# Supplementary Note: Sequence Variants of a Minibinder Against an RNase H Type-1 Domain Protein from *Dorea*

The site centred on an isoleucine in a β-strand of the target. Its backbone paired with the binder's third strand, while its side chain offered a greasy surface beside a patch of acidic residues. The target was an RNase H type-1 domain-containing protein from *Dorea*, and the sequence shown may be one domain of it. Structures and changes in binding alike were computed, not measured.

Target sequence: MYKVDIYLAQSTASLSKDERWHGYVVACIKNGEEKTVNGFGHIFGTYHEATLRSLSDALDRLNQSCEVHIHTEDRFVMNMLGTQLEKWAGNNYLNARGEPIKHAELWEEVYVRTRGQLIVAEEGRHSYSEWLDTEMKRRER

Starting binder, an 83-residue minibinder: SPVEIRLSRRADGRIAVAISRKNPETGRQRYVFMQLSPDDPSELRRDLVRLLEEMGVRPDDEIVVSASPKTLRVLRELLRLLR

Predicted starting complex, target first:
């Protein structure tokens, strides 16, 4: 099973809905050499929505079962991946009041795209944070 | 600090396993999860062992398990390794 690192970032730290860029890098080591792909998107949305969109897009780049290491500064999304996503998937993405969770369709998309993947998640700033920031700033112009 | 293990059975028959613990190098929570197929007991066992190894779980770790008794019985019967 290949080890793959997924690095996520977005253009603003604001939590509320705003114009923002999001981006990812998918990286693996093949024959002692790092291979990467990346992608960027622009949305009018919340901080967590941007994280989920970039994560879903990154997972879609995988074409086989991998050991996937996810790197993001979004503590809420990281915690929910590890503690709540399985519960939501087993309950049609409803909260305790029987109402859809926030961003239910994105969470479902992420969950489906983790099928066949070993997911390892740990929060924090990462080795591609500055590169992603620079690329997104270039696109804002 | 304790290792938390959650197991649940999905409507499609897959067994969802999530493991969390504090990363001793960073002090931050670390998570691993995988949707396991019960169709091949040997593959299920290898995948579960892989999850435990990724999180550095040892026999002498303090472990807190969250699963229904029914889910645990199914998994134990298939794997014979769950503790």
């Amino acid at each position: 099973m290949y080890k793959v690192d997924i690095y996520l970032a977005q253009s603003t730290a604001s939590l509320s809905k705003d114009e923002r860029w999001h981006g990812y890098v998918v990286a693996c080591i093949k024959n002692g050499e790092e291979k990467t792909v990346n992608g960027f998107g622009h949305i009018f949305g919340t901080y967590h929505e941007a994280t989920l969109r970039s994560l879903s897009d990154a997972l879609d780049r995988l074409n086989q079962s991998c050991e996937v290491h996810i790197h993001t500064e979004d503590r809420f999304v990281m915690n929910m991946l590890g503690t709540q996503l399985e519960k939501w998937a087993g309950n049609n993405y409803l909260n305790a009041r029987g109402e859809p969770i926030k961003h239910a369709e994105l969470w479902e998309e992420v969950y489906v795209r983790t099928r066949g993947q070993l997911i390892v998640a740990e929060e924090g700033r990462h080795s591609y944070s500055e590169w992603l920031d620079t690329e997104m700033k270039r696109r804002e112009r | 600090s304790p290792v938390e293990i959650r197991l649940s059975r999905r409507a499609d028959g897959r067994i969802a396993v999530a493991i969390s613990r504090k990363n001793p190098e960073t002090g931050r929570q670390r998570y691993v999860f995988m949707q396991l197929s019960p169709d091949d007991p040997s593959e299920l066992r290898r995948d579960l062992v892989r999850l435990l190894e990724e999180m550095g779980v040892r026999p002498d770790d303090e472990i807190v398990v969250s699963a229904s008794p029914k889910t645990l019985r199914v998994l134990r019967e298939l794997l014979r390794l769950l503790r």

The isoleucine was the target's I119. In the starting model, the binder's F33 paired with it backbone to backbone, and the binder's Y31 did the same with the target's A121. Side chains on the binder's strand 3 covered the surrounding surface: V32 and M34 met L118, F33 reached L81 and T114, and R28 and R30 lay by the acidic E123 and E122. From the binder's helix 1, R50 formed a salt bridge with the target's E67, L51 rested on L118, and E54 sat near E67 with the same negative charge. On strand 2, A16 touched E86.

Each variant below was compared with the parent sequence, meaning the best design up to that point.

## Q29R

Carrying Q29R, the binder was predicted to attach to the target less firmly, so the parent sequence stood. Position 29 is on strand 3, where glutamine made only slight contact with the target's A121 and E122. Arginine made equally slight contact with these two and with E123. A positive charge near two acids might have been expected to help, so the contacts do not explain the loss.

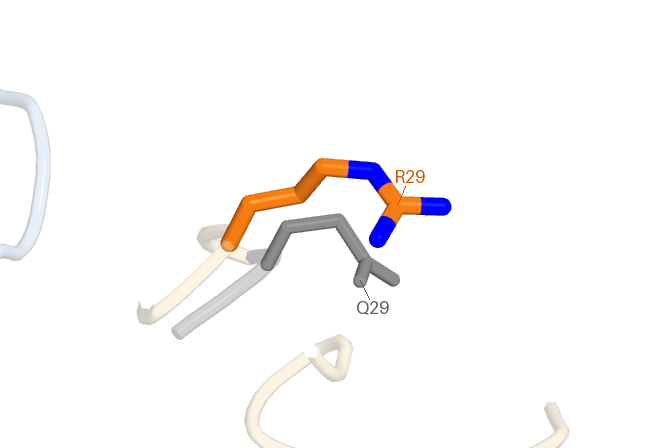
Close-up of Q29R, with the old side chain in gray and the new one in orange; target residues are blue where drawn, but none is close enough to appear here. Only one of the repeated predictions is pictured each time, with dashes for its possible hydrogen bonds; the discussion ignores those that don't recur across predictions.

## R30E

For the R30E variant, predicted binding to the target deteriorated by a wide margin, and the parent sequence was retained. R30, on strand 3, had lain against the target's E122 and formed a salt bridge with it. The replacement glutamate could not be placed with confidence. The likely reason is charge: an acid now faced an acidic patch that had been paired with a base.

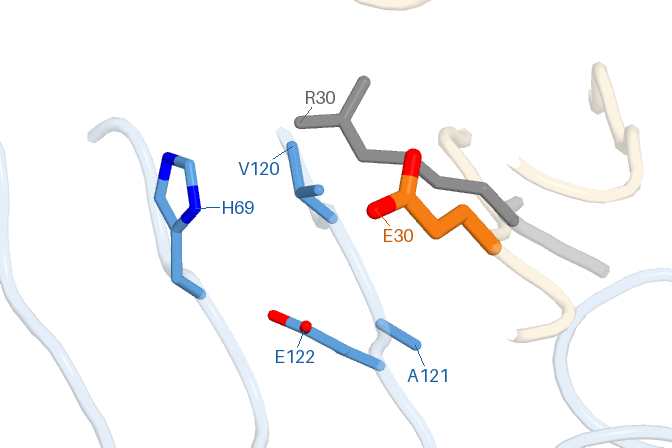
Close-up of R30E, with the target's H69, V120, A121 and E122.

## A16S/F33Y

Set against the parent sequence, A16S/F33Y was predicted to be worse, and neither replacement was kept. On strand 2, S16 stayed against the target's E86 and added a hydrogen bond to it. On strand 3, Y33 kept its backbone pairing with I119 but lost contact with L81 and T114. Placing a polar hydroxyl on a greasy side chain may have cost more than the serine gained, though the pair was not tested separately.

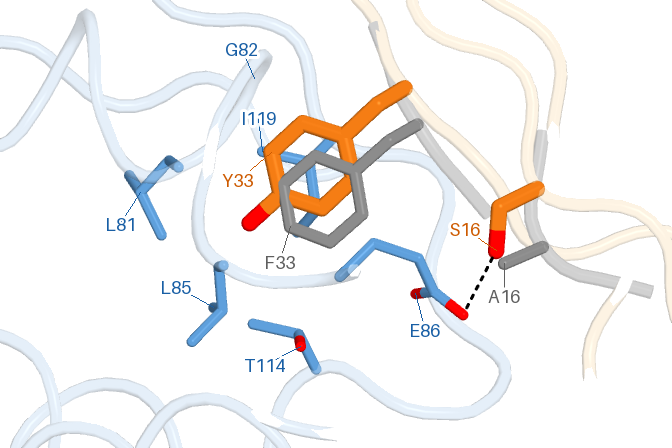
Close-up of F33Y and A16S, with the target's L81, G82, L85, E86, T114 and I119.

## A16Y/N23H

Against the target, A16Y/N23H made for a binder predicted to be about as good as before, and the parent sequence was kept. Y16 still rested on the target's E86, as alanine had. H23, also on strand 2, lost the contact and hydrogen bond that asparagine had made with E122, and the nearby T26 lost its own bond to that residue. New contacts from Y31 to T83 and from R50 to M1 may have offset these losses.

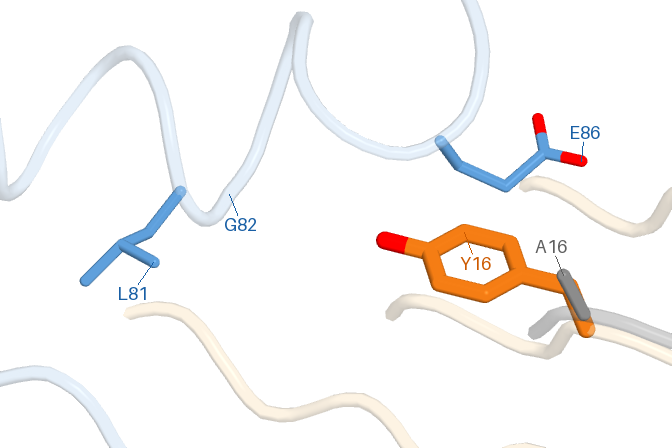
Close-up of A16Y, with the target's L81, G82 and E86.

## R30K/M34Y

R30K/M34Y was likely an improvement by the prediction, and both replacements were carried forward. K30 kept its place against the target's E122, though without the modelled salt bridge. Y34, on the same strand, covered Q117 and L118 just as methionine had. Q35 lost some contact with Y111 and a hydrogen bond to T114. An aromatic ring may suit the surface around L118 better than a flexible methionine, but the two replacements came together and the credit cannot be divided.

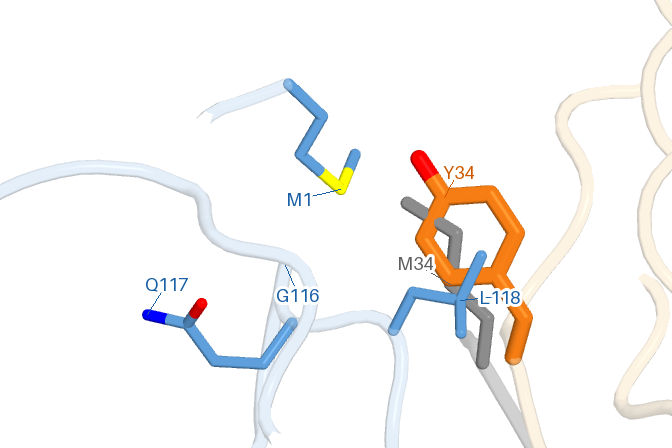
Close-up of M34Y, with the target's M1, G116, Q117 and L118.

## N23T/Y31F

Carrying N23T/Y31F, the binder was expected to attach with about equal firmness, and the parent sequence was unchanged. F31 lost the tyrosine's hydrogen bond to the target's N79 but kept the backbone pairing with A121, and its ring now touched L81, G82, I119 and A121 as well as M78. T23 only grazed E122, where asparagine had bonded. Wider greasy contact at position 31 may have made up for the lost polar ones.

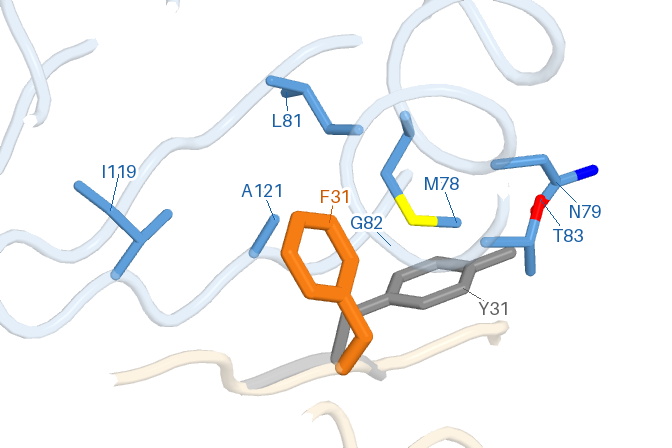
Close-up of Y31F, with the target's M78, N79, L81, G82, T83, I119 and A121.

## A18L/L51Y

For the A18L/L51Y variant, predicted binding deteriorated sharply, and the parent sequence was retained. A18, on strand 2, had made slight contact with the target's G82, while L51, on helix 1, had rested on L118. Neither new side chain could be placed with confidence. Both replacements added bulk, which may have been hard to fit, but which of them did the damage is unresolved.

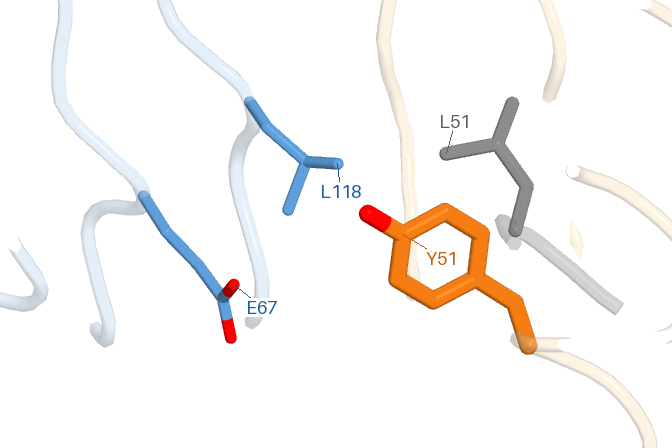
Close-up of L51Y, with the target's E67 and L118.

## R6I/Y34F

Compared with the parent sequence, R6I/Y34F was predicted to be worse, and neither replacement was kept. On strand 1, the R6 side chain had formed a hydrogen bond to the backbone of the target's T83, despite the like charge of K87 nearby. I6 merely rested on T83. F34 kept the contacts with Q117 and L118 and added M1, so its contacts gave no sign of harm. The lost hydrogen bond at position 6 is one plausible cause.

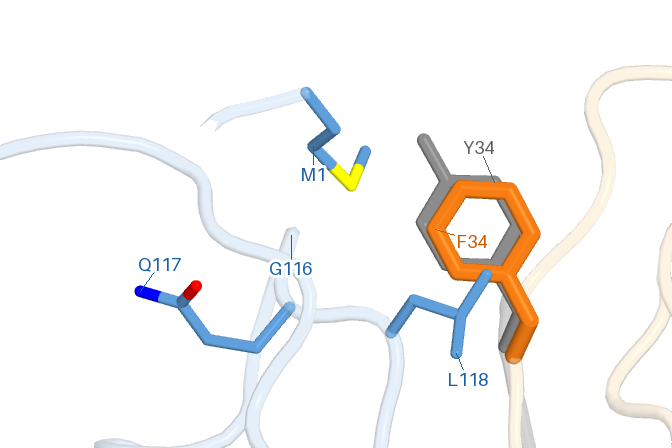
Close-up of Y34F, with the target's M1, G116, Q117 and L118.

## T26R/F33I

Against the target, T26R/F33I made for a much worse binder by prediction, and the parent sequence stood. In the loop before strand 3, T26 had formed a hydrogen bond with the target's E122. F33 had covered L81 and I119 while pairing with the latter through its backbone. Neither replacement could be placed with confidence. Charge offers no ready explanation, since arginine should tolerate an acidic neighbour, and the pair alone does not show which replacement was at fault.

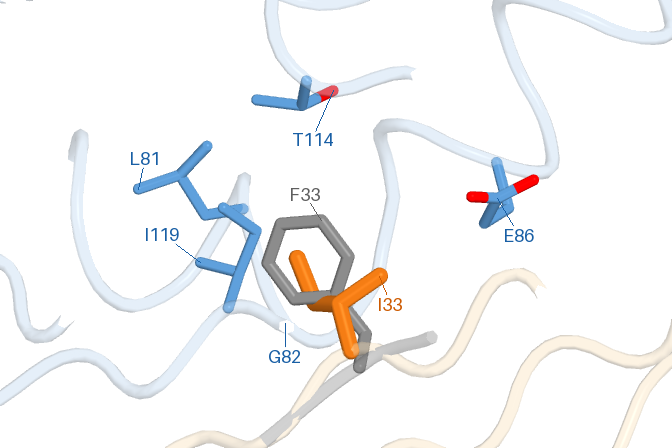
Close-up of F33I in the variant that also carried T26R, with the target's L81, G82, E86, T114 and I119.

## R28E/V32Y

R28E/V32Y was likely a severe setback, and the parent sequence was kept. R28 had lain against the target's E122 and E123, with its side chain bonded to the backbone of R125. V32 had rested on L118 and V120. Both new side chains lacked a confident position. An acid at position 28 would be expected to repel the two glutamates, but the bulkier tyrosine may also have contributed.

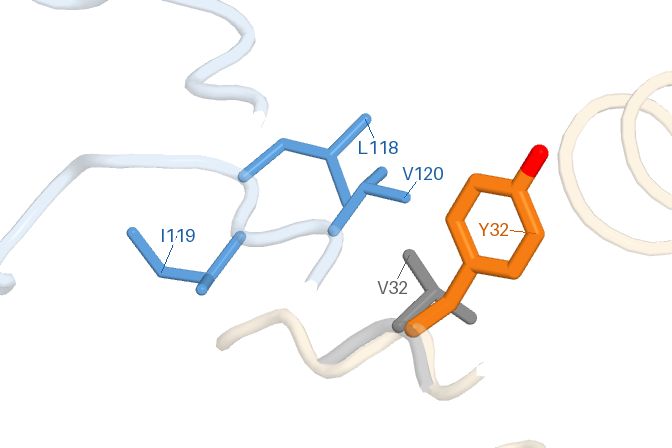
Close-up of V32Y, with the target's L118, I119 and V120.

## R28W/E54K

Carrying R28W/E54K, the binder was predicted to attach far less firmly, and the parent sequence remained. W28 turned to the target's E73 and G124, giving up E122, E123 and the bond to the backbone of R125. K54, on helix 1, formed a salt bridge with E67, where glutamate had sat with like charge. That gain did not rescue the variant. Losing the positive charge at position 28 may have mattered, though the two replacements were not separated.

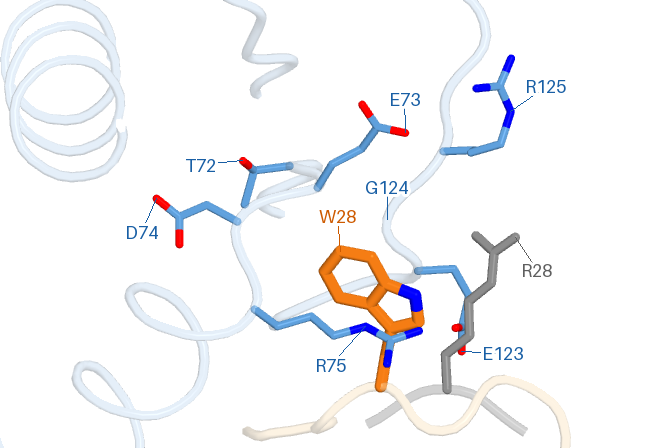
Close-up of R28W, with the target's T72, E73, D74, R75, E123, G124 and R125.

## F33I

For the F33I variant, predicted binding to the target improved, and the replacement was carried forward. I33 kept the backbone pairing with the target's I119 and the contact with L81, and added G82. The smaller aliphatic side chain may simply fit this greasy surface better. Because F33I stood alone here, the gain was its own. The collapse of T26R/F33I therefore pointed to T26R, or to the combination.

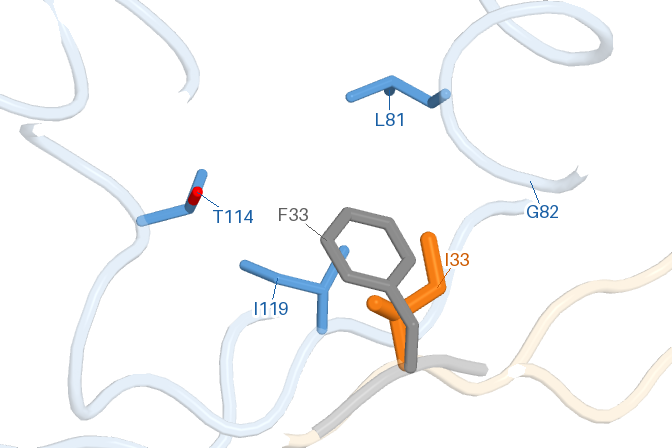
Close-up of F33I made alone, with the target's L81, G82, T114 and I119.

## A16K/Q29N

Relative to the parent sequence, A16K/Q29N was predicted to be far worse, and neither replacement was kept. K16 still lay against the target's E86. N29 formed a hydrogen bond with N79, and its backbone formed another with E123, where glutamine had made only slight contact. Elsewhere, Q35 lost its bond to Y111 and R50 its contact with M1. These changes do not account for so large a loss.

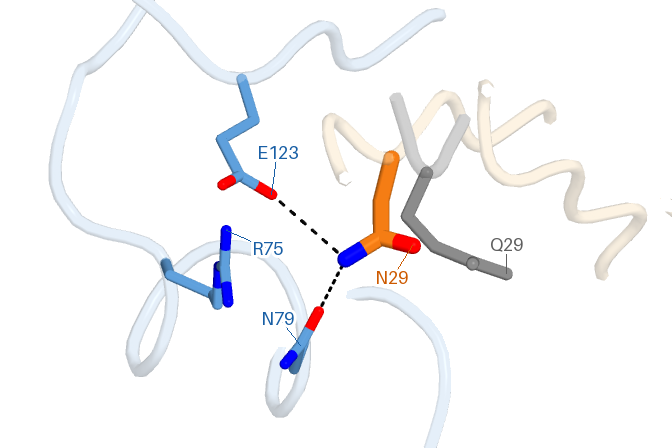
Close-up of Q29N, with the target's R75, N79 and E123.

## D12L/I33V

Against the target, D12L/I33V made for a binder predicted to be about unchanged, and the parent sequence was retained. L12, in the loop after strand 1, lost the salt bridge that aspartate had formed with the target's R115. V33 kept its backbone pairing with I119 but, being shorter, no longer covered L81 or G82. N23 and T26 regained their contacts with E122, which may have balanced the account.

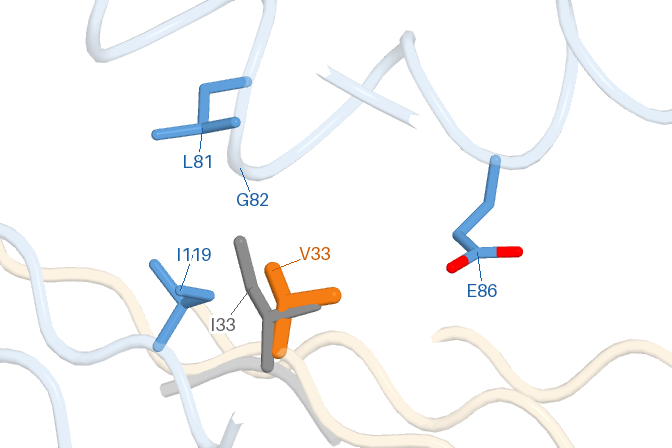
Close-up of I33V, with the target's L81, G82, E86 and I119.

## A11R/E54L

A11R/E54L was likely an improvement, and both replacements were carried forward. R11, in the loop after strand 1, made no steady contact with the target, and neither had alanine. L54 rested on the target's E67 and L118, where glutamate had sat near E67 with like charge and touched V120. Removing that repulsion is a plausible reason for the gain, but A11R was not tested apart from it.

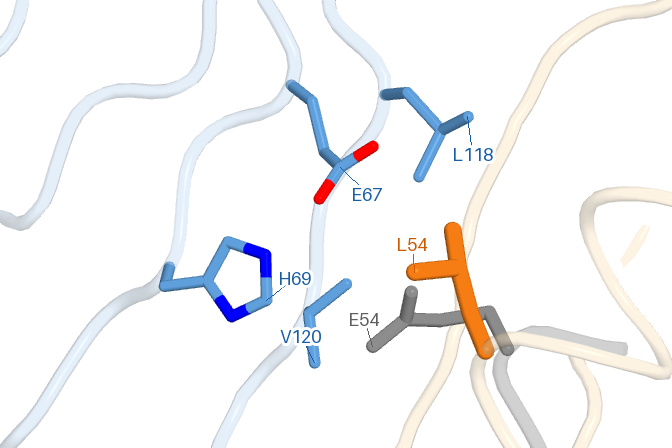
Close-up of E54L, with the target's E67, H69, L118 and V120.

## R28K/K30R

Carrying R28K/K30R, the binder was expected to attach with about equal firmness, and the parent sequence stood. K28 kept its contact with the target's E123. R30 lay against E122, as lysine had, and formed a salt bridge with it. Both positions kept their positive charge, which may be why so little changed.

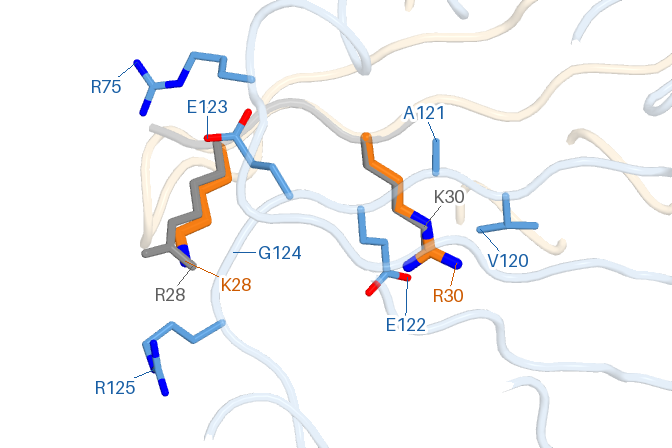
Close-up of K30R and R28K, with the target's R75, V120, A121, E122, E123, G124 and R125.

## R6W/R50E

For the R6W/R50E variant, predicted binding deteriorated, and the parent sequence was kept. R50, on helix 1, had formed a salt bridge with the target's E67, and glutamate put a like charge there instead. W6 only grazed K87, where arginine had made slight contact with G82 and T83. The reversed charge at position 50 is the likelier cause, though R6W may have contributed.

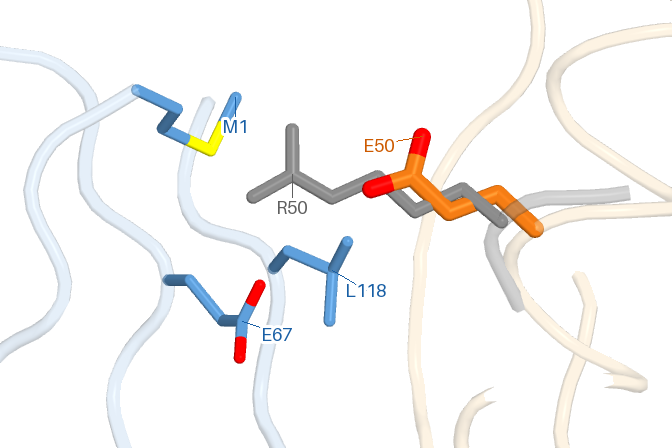
Close-up of R50E, with the target's M1, E67 and L118.

## Final design

The best design was the A11R/E54L variant, which also carried R30K, M34Y and F33I. It was predicted to bind far better than the starting sequence.

Final sequence: SPVEIRLSRRRDGRIAVAISRKNPETGRQKYVIYQLSPDDPSELRRDLVRLLELMGVRPDDEIVVSASPKTLRVLRELLRLLR

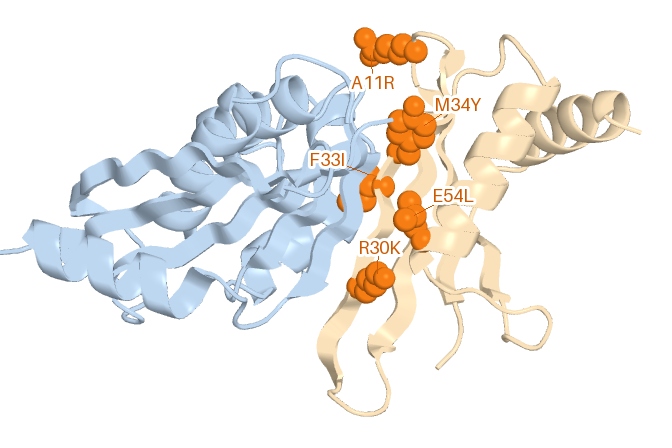
The whole final complex, with the target pale blue, the binder pale orange, and side chains that differ from the start shown as orange spheres.

## What this target wants from a binder

The predictions favored a binder whose third strand pairs with the target's I119 and A121 through its backbone. At position 33, between L81 and I119, a branched aliphatic side chain looked best: isoleucine improved on phenylalanine by itself, valine held level alongside D12L, and tyrosine fared worse alongside A16S. Position 31 favored an aromatic ring over M78, with tyrosine and phenylalanine roughly interchangeable in the one paired test. Tyrosine at position 34 covered Q117 and L118 in the improved designs, though its own share of the gain was never isolated.

Positions 28 and 30 called for a positive charge facing E122 and E123, and lysine and arginine appeared to serve equally. Glutamate at position 30 was strongly unfavorable by itself, and every variant that removed the charge at position 28 did badly, always with a second replacement present. On helix 1, a base at position 50 suited E67, while a leucine at position 54 avoided placing another acid beside it.

The predictions also advised against acids near the target's glutamates and, more tentatively, against added bulk at positions 18, 32 and 51. T26 and Q29 were best left alone, although the contacts did not show why. Position 23 seemed more forgiving.